# Minibinder mutants against an L,D-TPase catalytic domain-containing protein

The target is an L,D-TPase catalytic domain-containing protein from Pseudomonadota.

Target sequence: MLKKFIAIGLIAMTTTASAYYDDDYAPFPRRISTGNIIKVDLGKLAWAAYDDAGYLVRWGRASGGKKYCPDIGRGCRTVTGTYTIYRKQGPGCKSSRFPVGRGGAPMPYCMHFKGGYALHGGQVPGYNASHGCIRLHYGDAEWLNQDFVRVGSTRVNIKY

Starting binder sequence: MKYTEEDYEKFYKMFYKLRLKEFIQLGGNPDDPKQFAKFMKRFERFMKELKQYYDENGYEPDQ

Structure prediction before any mutation:
């Protein structure tokens, strides 16, 4: 599909065509020893999905929690470590925490892994920008939610 | 609670803006009629799925 062609977009790189560098080379190993996992590297602003056999099947850009959130007066980095995804909801998933004091912001295709932390579809601006959740491009979040993640089984590993 | 026509219009406007921004960010050309038609078809499918989700699961509007 056309979205996959843009995998890298920072070449001559000052063009308006892309805010991302997304070439054919994934910033993740092609194979790992233990699969059924989503690897999220927020230092590289990227994620990768590995099938049950440990093969890289898809990767993309990510935006996780920023160092400090002025609106709540504290740090808001995404928790790191390895967790099992324990809940997912479809396109209408909403945050219960934000906006503050009101129902919540849309979190299409949310996949919760620890407390209120989730991966979901949203804006991926090329830097860590969230209150703690991991934002993925909408098509990537949809694919993970609908085609990859098995609740109670698929893990996510998060680092900075 | 029921997902109303006003709720649909609100989410349509919001998600159209966000998903068009993403389309452009990912190298899409909204001035190309074929690319834009493909974007719109995918976007309208998302909006249809969103309505179906709220019809099946309920909707809690902001209070």
């Amino acid at each position: 599909m056309l979205k996959k062609f843009i995998a890298i977009g920072l070449i001559a790189m000052t063009t308006t065509a892309s805010a991302y560098y997304d070439d054919d080379y994934a910033p993740f190993p092609r194979r790992i020893s233990t699969g059924n996992i989503i690897k999220v590297d927020l230092g590289k602003l990227a994620w990768a999905a590995y099938d049950d056999a440990g093969y890289l099947v898809r990767w993309g850009r990510a935006s996780g929690g920023k160092k400090y959130c002025p609106d709540i007066g504290r740090g808001c980095r995404t928790v790191t470590g390895t967790y099992t995804i324990y809940r997912k909801q479809g396109p209408g998933c909403k945050s219960s925490r934000f906006p503050v004091g009101r129902g919540g912001a849309p979190m299409p295709y949310c996949m919760h892994f620890k407390g209120g932390y989730a991966l979901h579809g949203g804006q991926v601006p090329g830097y860590n920008a969230s209150h703690g959740c991991i934002r993925l491009h909408y098509g990537d979040a949809e694919w993970l939610n609908q085609d990859f993640v098995r609740v109670g089984s698929t893990r996510v590993n998060i680092k900075y | 609670m029921k997902y109303t026509e006003e709720d649909y219009e609100k989410f349509y406007k919001m998600f159209y803006k966000l998903r068009l921004k993403e389309f452009i960010q990912l190298g899409g050309n909204p001035d190309d009629p074929k690319q834009f038609a493909k974007f719109m078809k995918r976007f309208e499918r998302f909006m249809k799925e969103l309505k179906q989700y709220y019809d099946e699961n309920g909707y809690e509007p902001d209070q």

All structures and changes in binding described here are computed predictions, not laboratory measurements.

(1) Mutating binder tyrosine 53 to tryptophan, in helix 2, puts the design ahead of the starting sequence in the prediction. The tyrosine hydrogen-bonds to target Gln89 and lies against the loop residues Gly90, Pro91 and Gly92. Tryptophan gives up that bond but packs against all four residues. Glycines leave the backbone exposed, so a broader flat ring probably covers this loop better. This mutant becomes the reference, the design on which further mutations are made.

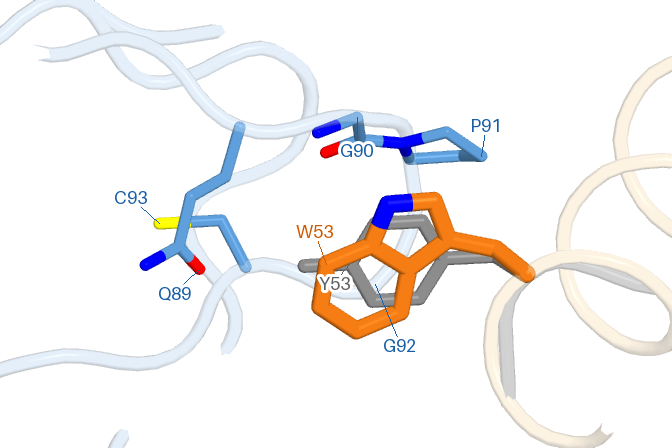
Tyrosine 53 to tryptophan beside target Gln89 to Cys93, with the old side chain in gray, the new one in orange and target residues in blue. In every panel, a dashed line is a polar contact in that particular model; the discussion ignores those that don't recur across predictions.

(2) Phenylalanine 15 to leucine with leucine 18 to methionine, both in helix 1, ranks far worse than the reference. Phe15 touches target Pro106 and Pro108, whereas leucine reaches only Pro106. Met18 retains the backbone hydrogen bond and packing with target Gln123 and adds Tyr138. The pose shifts, bringing binder Lys10 to the backbone of target Arg102, and binder Phe11 onto target Lys94 and Pro106. These gains do not compensate, perhaps because the ring against Pro108 helps position the helix.

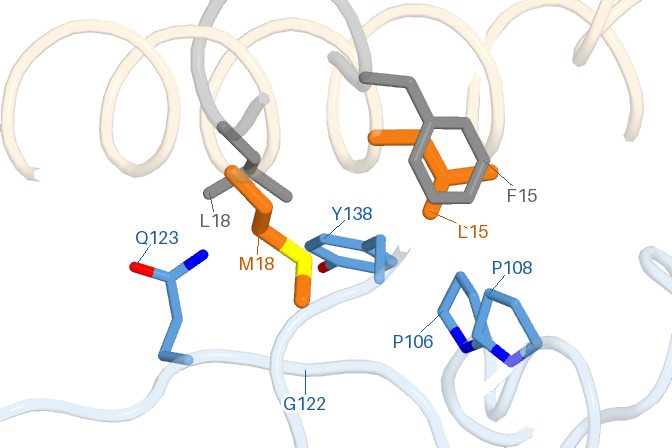
Phenylalanine 15 to leucine and leucine 18 to methionine, with target Pro106, Pro108, Gln123 and Tyr138.

(3) The combination of leucine 18 to phenylalanine, phenylalanine 46 to leucine and aspartate 62 to alanine scores far below the reference, and the binder cannot be placed reliably. It puts more bulk against target Gln123, shrinks the helix 2 side chain that meets target Pro91, Pro108 and Tyr109, and removes a charge that pairs with target Lys94 in the starting design. Any of these could contribute.

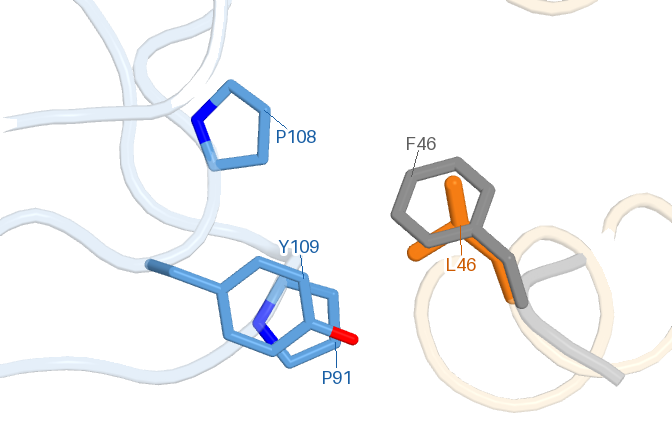
Phenylalanine 46 to leucine, with target Pro91, Pro108 and Tyr109.

(4) With leucine 18 to serine, glutamate 22 to tryptophan and glutamine 25 to tryptophan, the mutant falls far behind and has no dependable predicted pose. In the reference, binder Glu22 hydrogen-bonds to target His137 and the backbone of Tyr138, and binder Gln25 bonds to the backbone of target Val124. Bulky rings are unlikely to reproduce this polar arrangement, and serine offers little to replace the leucine against target Gln123.

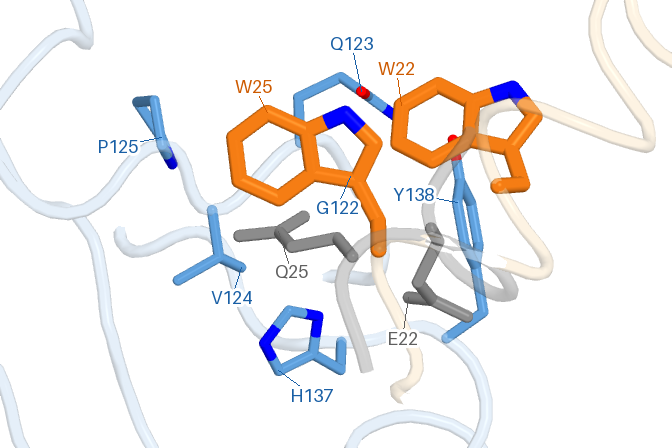
Glutamate 22 and glutamine 25 to tryptophan, overlaid on the reference pose near target Gln123, Val124, His137 and Tyr138.

(5) Phenylalanine 11 to tyrosine, arginine 19 to tyrosine and glutamate 22 to isoleucine together rank far worse, leaving the binding mode uncertain. In the reference, binder Phe11 only grazes target Pro106, and binder Arg19 rests on target Tyr138. Isoleucine cannot make the side-chain hydrogen bonds of Glu22, a plausible cause that this mutant does not isolate.

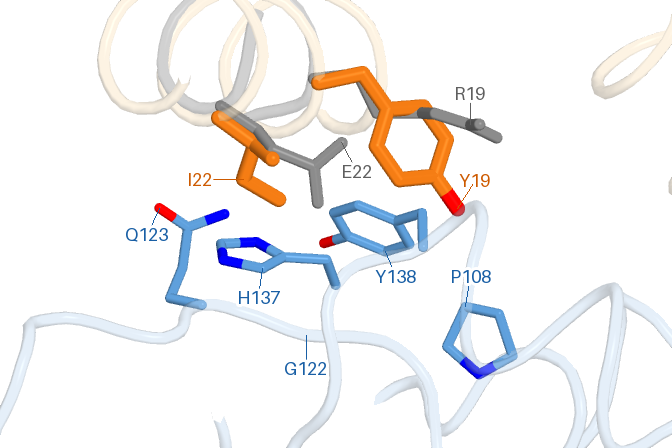
Arginine 19 to tyrosine and glutamate 22 to isoleucine, overlaid on the reference pose near target His137 and Tyr138.

(6) Leucine 50 to threonine, in helix 2, comes out behind in the prediction. The leucine packs against target Pro91, while the shorter, more polar threonine only brushes Pro91 and Gly92. The position appears to need enough nonpolar reach to meet the proline ring.

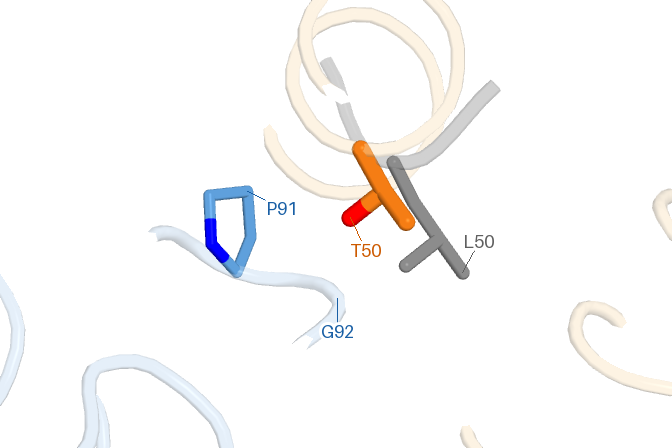
Leucine 50 to threonine, with target Pro91 and Gly92.

(7) Phenylalanine 46 to alanine scores far below the reference, with no reliable placement on the target. The phenyl ring spans target Pro91, Pro108 and Tyr109, joining two loop segments in one hydrophobic contact. A methyl group cannot fill that space. Because this mutation stands alone, it marks Phe46 as a likely anchor.

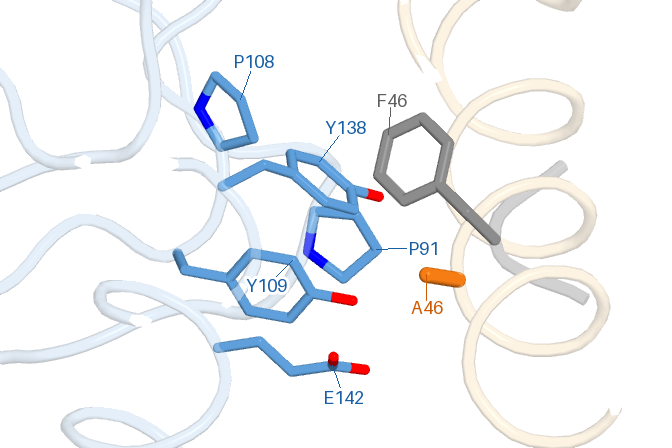
Phenylalanine 46 to alanine, with target Pro91, Pro108 and Tyr109.

(8) Arginine 19 to methionine with glutamate 49 to aspartate ranks better and becomes the new reference. Methionine packs on target Tyr138 as arginine does, but without a charge. Asp49, in helix 2, is still close to the like-charged target Glu142. An uncharged partner may suit the tyrosine ring, or the shorter acid may ease repulsion, but the contacts are essentially unchanged and do not settle the question.

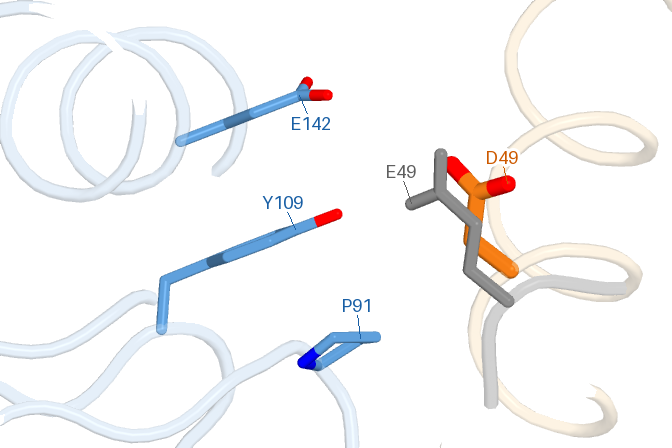
Glutamate 49 to aspartate, with target Pro91, Tyr109 and Glu142.

(9) A mutant carrying glutamate 22 to methionine, glutamine 25 to asparagine and leucine 50 to phenylalanine comes out far behind, without a trustworthy pose. Methionine lacks the carboxylate that bonds to target His137 and Tyr138. Asparagine may be too short to reach the target Val124 backbone, and phenylalanine may crowd target Pro91.

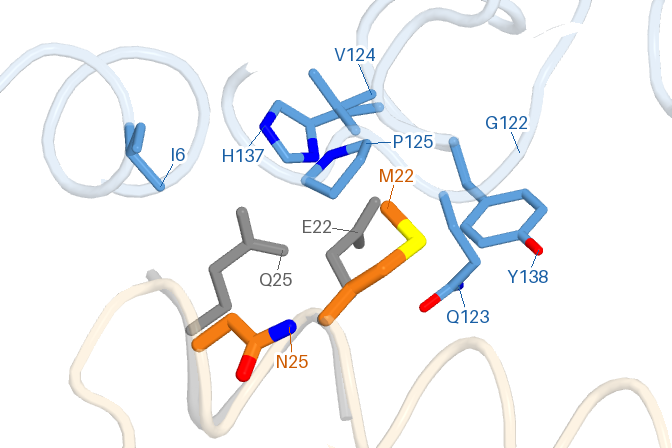
Glutamate 22 to methionine and glutamine 25 to asparagine, overlaid on the reference pose near target Val124, His137 and Tyr138.

(10) Combining phenylalanine 15 to leucine with phenylalanine 46 to glutamine ranks far worse, and the prediction settles on no clear complex. Both rings that contact target Pro108 are removed, one in favor of a polar amide. The result is consistent with mutants 2 and 7, and with the general tendency of prolines to stack against aromatic rings.

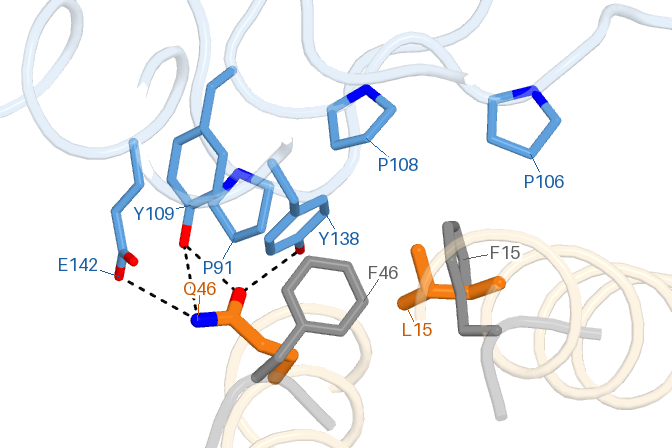
Phenylalanine 15 to leucine and phenylalanine 46 to glutamine, with target Pro91, Pro106, Pro108 and Tyr109.

(11) Methionine 14 to leucine, leucine 50 to serine and tryptophan 53 to asparagine give a design that scores far below the reference and has no secure pose. Binder Met14 normally lies against target Pro106, and leucine at least keeps that position nonpolar. The other two mutations replace much of the cover over target Gln89 to Gly92 with small polar groups, which seems the likelier problem.

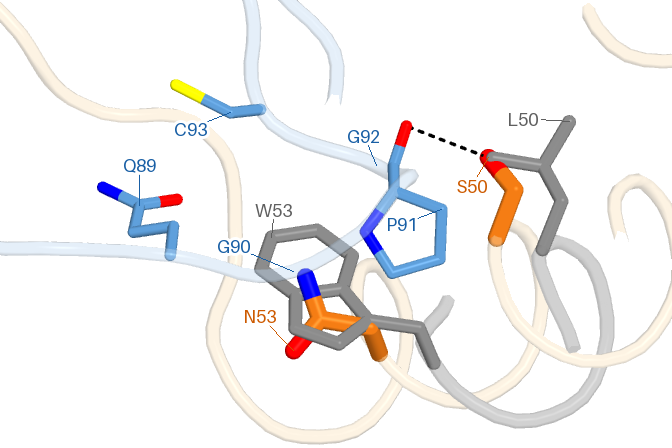
Tryptophan 53 to asparagine and leucine 50 to serine, with target Gln89 to Cys93.

(12) Lysine 21 to methionine, tyrosine 54 to phenylalanine and tyrosine 59 to phenylalanine leave the mutant far behind in the prediction, with its position on the target unresolved. Binder Lys21 and Tyr59 make only marginal contact with target Gln123 and Lys94, respectively. Binder Tyr54 both packs on target Gly92 and hydrogen-bonds to its backbone, so the loss of its hydroxyl is a reasonable suspect.

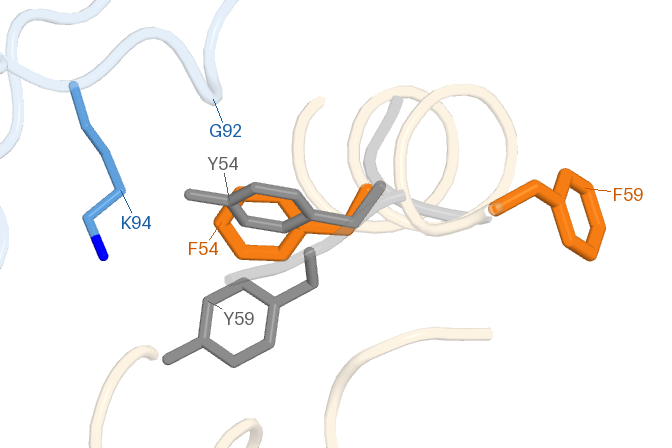
Tyrosines 54 and 59 to phenylalanine, overlaid on the reference pose near target Gly92 and Lys94.

(13) Glutamine 25 to tryptophan with aspartate 62 to glutamate ranks far worse. Trp25 trades the hydrogen bond to the target Val124 backbone for packing on Pro125, and the pose shifts. Binder Asp62, in the terminal loop, only skims target Arg102 in this reference, and glutamate adds just a faint contact with Gly103. The larger change at position 25 is the more probable cause.

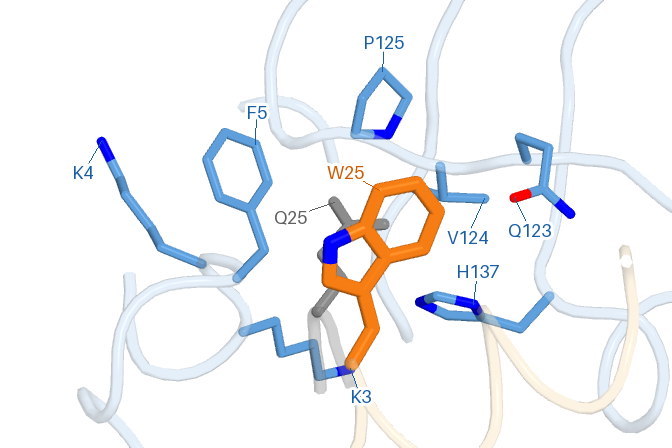
Glutamine 25 to tryptophan, with target Gln123, Val124, Pro125 and His137.

(14) Arginine 42 to lysine, paired with the reversion of tryptophan 53 to tyrosine, scores below the reference. Lysine loses the light contact that binder Arg42 makes from helix 2 with target Tyr138 and Gly139. Tyrosine still covers target Gly90 to Gly92 but no longer packs on Gln89. This agrees with mutant 1, although the lysine may share responsibility.

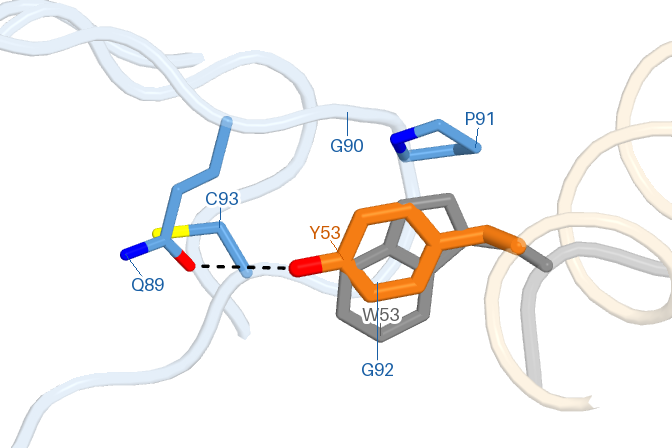
Tryptophan 53 to tyrosine, with target Gln89 to Cys93.

(15) With glutamine 25 to methionine, aspartate 49 to isoleucine and aspartate 62 to glutamate, the design ranks far worse and cannot be positioned with confidence. Isoleucine removes the like charge near target Glu142, but any benefit is outweighed. Methionine lacks the amide that bonds to target Val124, though the mutation at 62 is also shared with mutant 13.

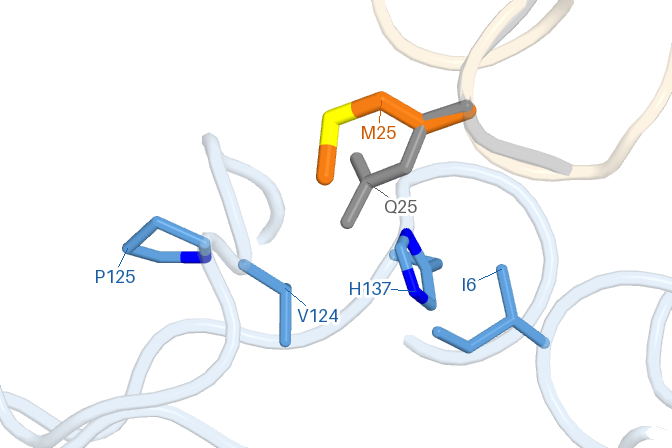
Glutamine 25 to methionine, overlaid on the reference pose near target Val124, Pro125 and His137.

(16) Glutamine 25 to aspartate plus tyrosine 59 to arginine comes out far behind. Neither new residue holds a steady contact, so the hydrogen bond to target Val124 and the light touch on target Lys94 are lost. The unmutated binder Tyr54 also loses its bond and packing with target Gly92. Both ends of the interface thus appear to loosen.

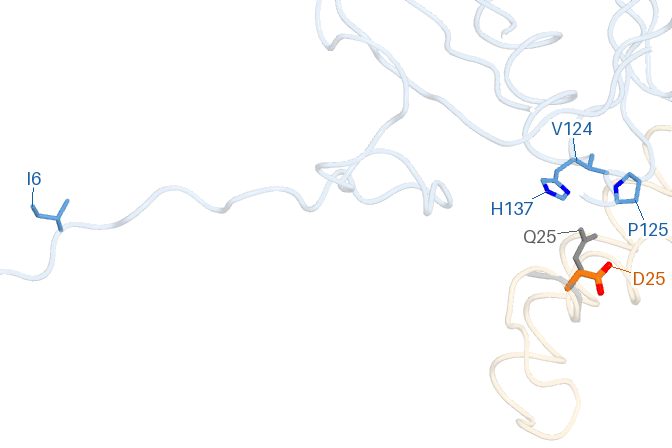
Glutamine 25 to aspartate, with target Val124, Pro125 and His137.

(17) Lysine 38 to tyrosine, tyrosine 54 to leucine and aspartate 62 to tyrosine score far below the reference, and no convincing pose emerges. Binder Lys38, in helix 2, has no lasting target contact to lose. Leucine removes the ring and hydroxyl that meet target Gly92, while Tyr62 replaces an acid near target Arg102 and Lys94. Either of these two changes could matter.

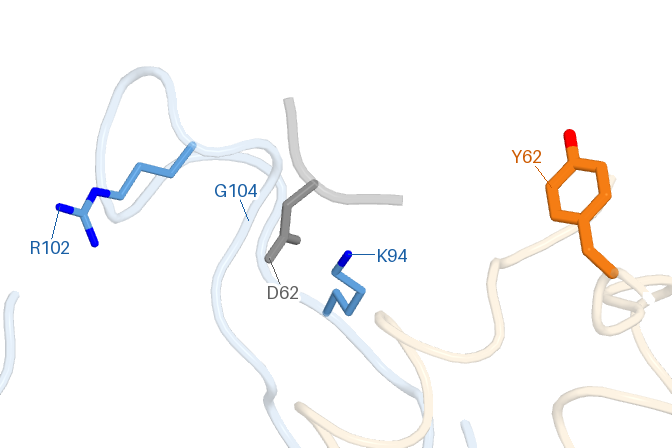
Aspartate 62 to tyrosine, overlaid on the reference pose near target Lys94, Arg102 and Gly104.

(18) Leucine 50 to methionine with tyrosine 59 to alanine ranks far worse. Methionine still packs on target Pro91, while alanine loses the faint contact with target Lys94. Elsewhere, binder Phe46 leaves Pro91 and binder Glu60 loses its backbone hydrogen bond to Lys94, although binder Phe15 gains contact with target Tyr138. Methionine may disturb the neighboring ring, or Tyr59 may support the binder's terminal loop.

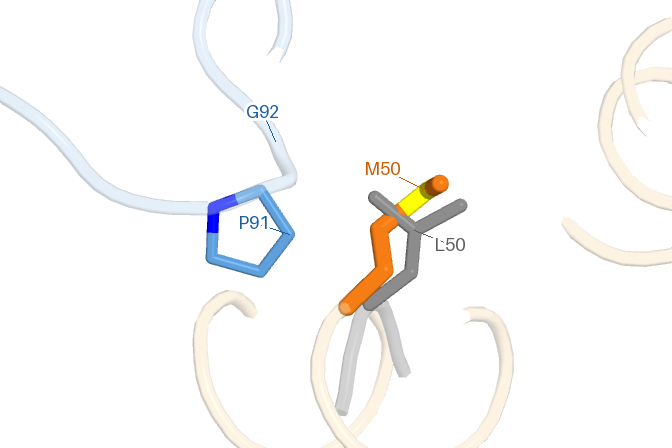
Leucine 50 to methionine, with target Pro91 and Gly92.

(19) Phenylalanine 11 to aspartate, phenylalanine 15 to tyrosine and aspartate 55 to glutamate together come out ahead in the prediction and are carried forward. Asp11 gives up a marginal contact with target Pro106. Tyr15 keeps an aromatic ring on target Pro108 but no longer packs on Pro106. Position 55, in helix 2, has no steady target contact in either form. The contacts do not explain the gain, and no single mutation can be credited.

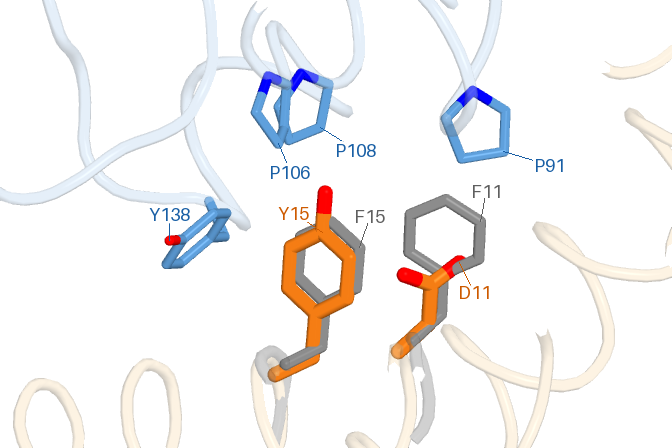
Phenylalanine 15 to tyrosine and phenylalanine 11 to aspartate, with target Pro91, Pro106, Pro108 and Tyr138.

Mutant 19 is the best design overall, ranking far better than the start, with a confidently predicted interface. It carries Asp11, Tyr15, Met19, Asp49, Trp53 and Glu55. In its model, binder Arg45 forms a salt bridge with target Glu142, and binder Asp62 forms one with target Lys94.

Final binder sequence: MKYTEEDYEKDYKMYYKLMLKEFIQLGGNPDDPKQFAKFMKRFERFMKDLKQWYEENGYEPDQ

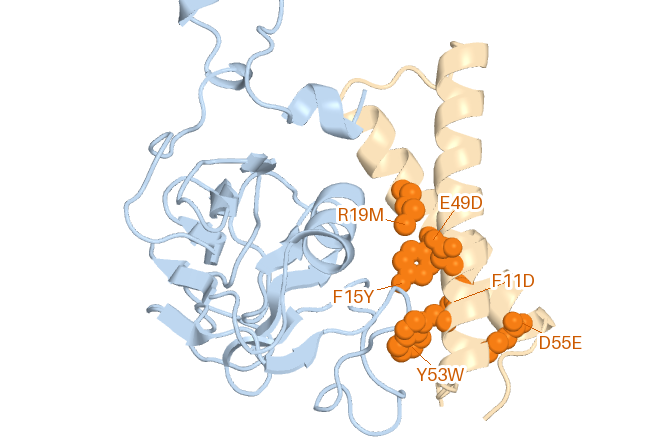
The final complex, with the target in pale blue, the binder in pale orange and side chains that differ from the start as orange spheres.

For this target, the predictions favor aromatic and nonpolar side chains over the proline-rich loops. Single mutations give the firmest evidence, supporting phenylalanine at binder position 46 against target Pro91, Pro108 and Tyr109, leucine at 50 against Pro91, and tryptophan at 53 across Gln89 to Gly92. The best design also has an aromatic ring at 15 on target Pro108, and nonpolar residues at 14, 18, 19 and 26 against target Pro106, Gln123, Tyr138 and His137, respectively.

Around this packing, the predictions favor keeping the hydrogen bonds of binder Glu22 to target His137 and Tyr138, binder Gln25 to target Val124, and binder Tyr54 to target Gly92. Every mutant replacing one of these three binder residues ranks far worse, though always with other mutations present. The changes to avoid are small or polar side chains at 46, 50 and 53, loss of the ring at 15, and trading these hydrogen bonds for hydrophobic bulk.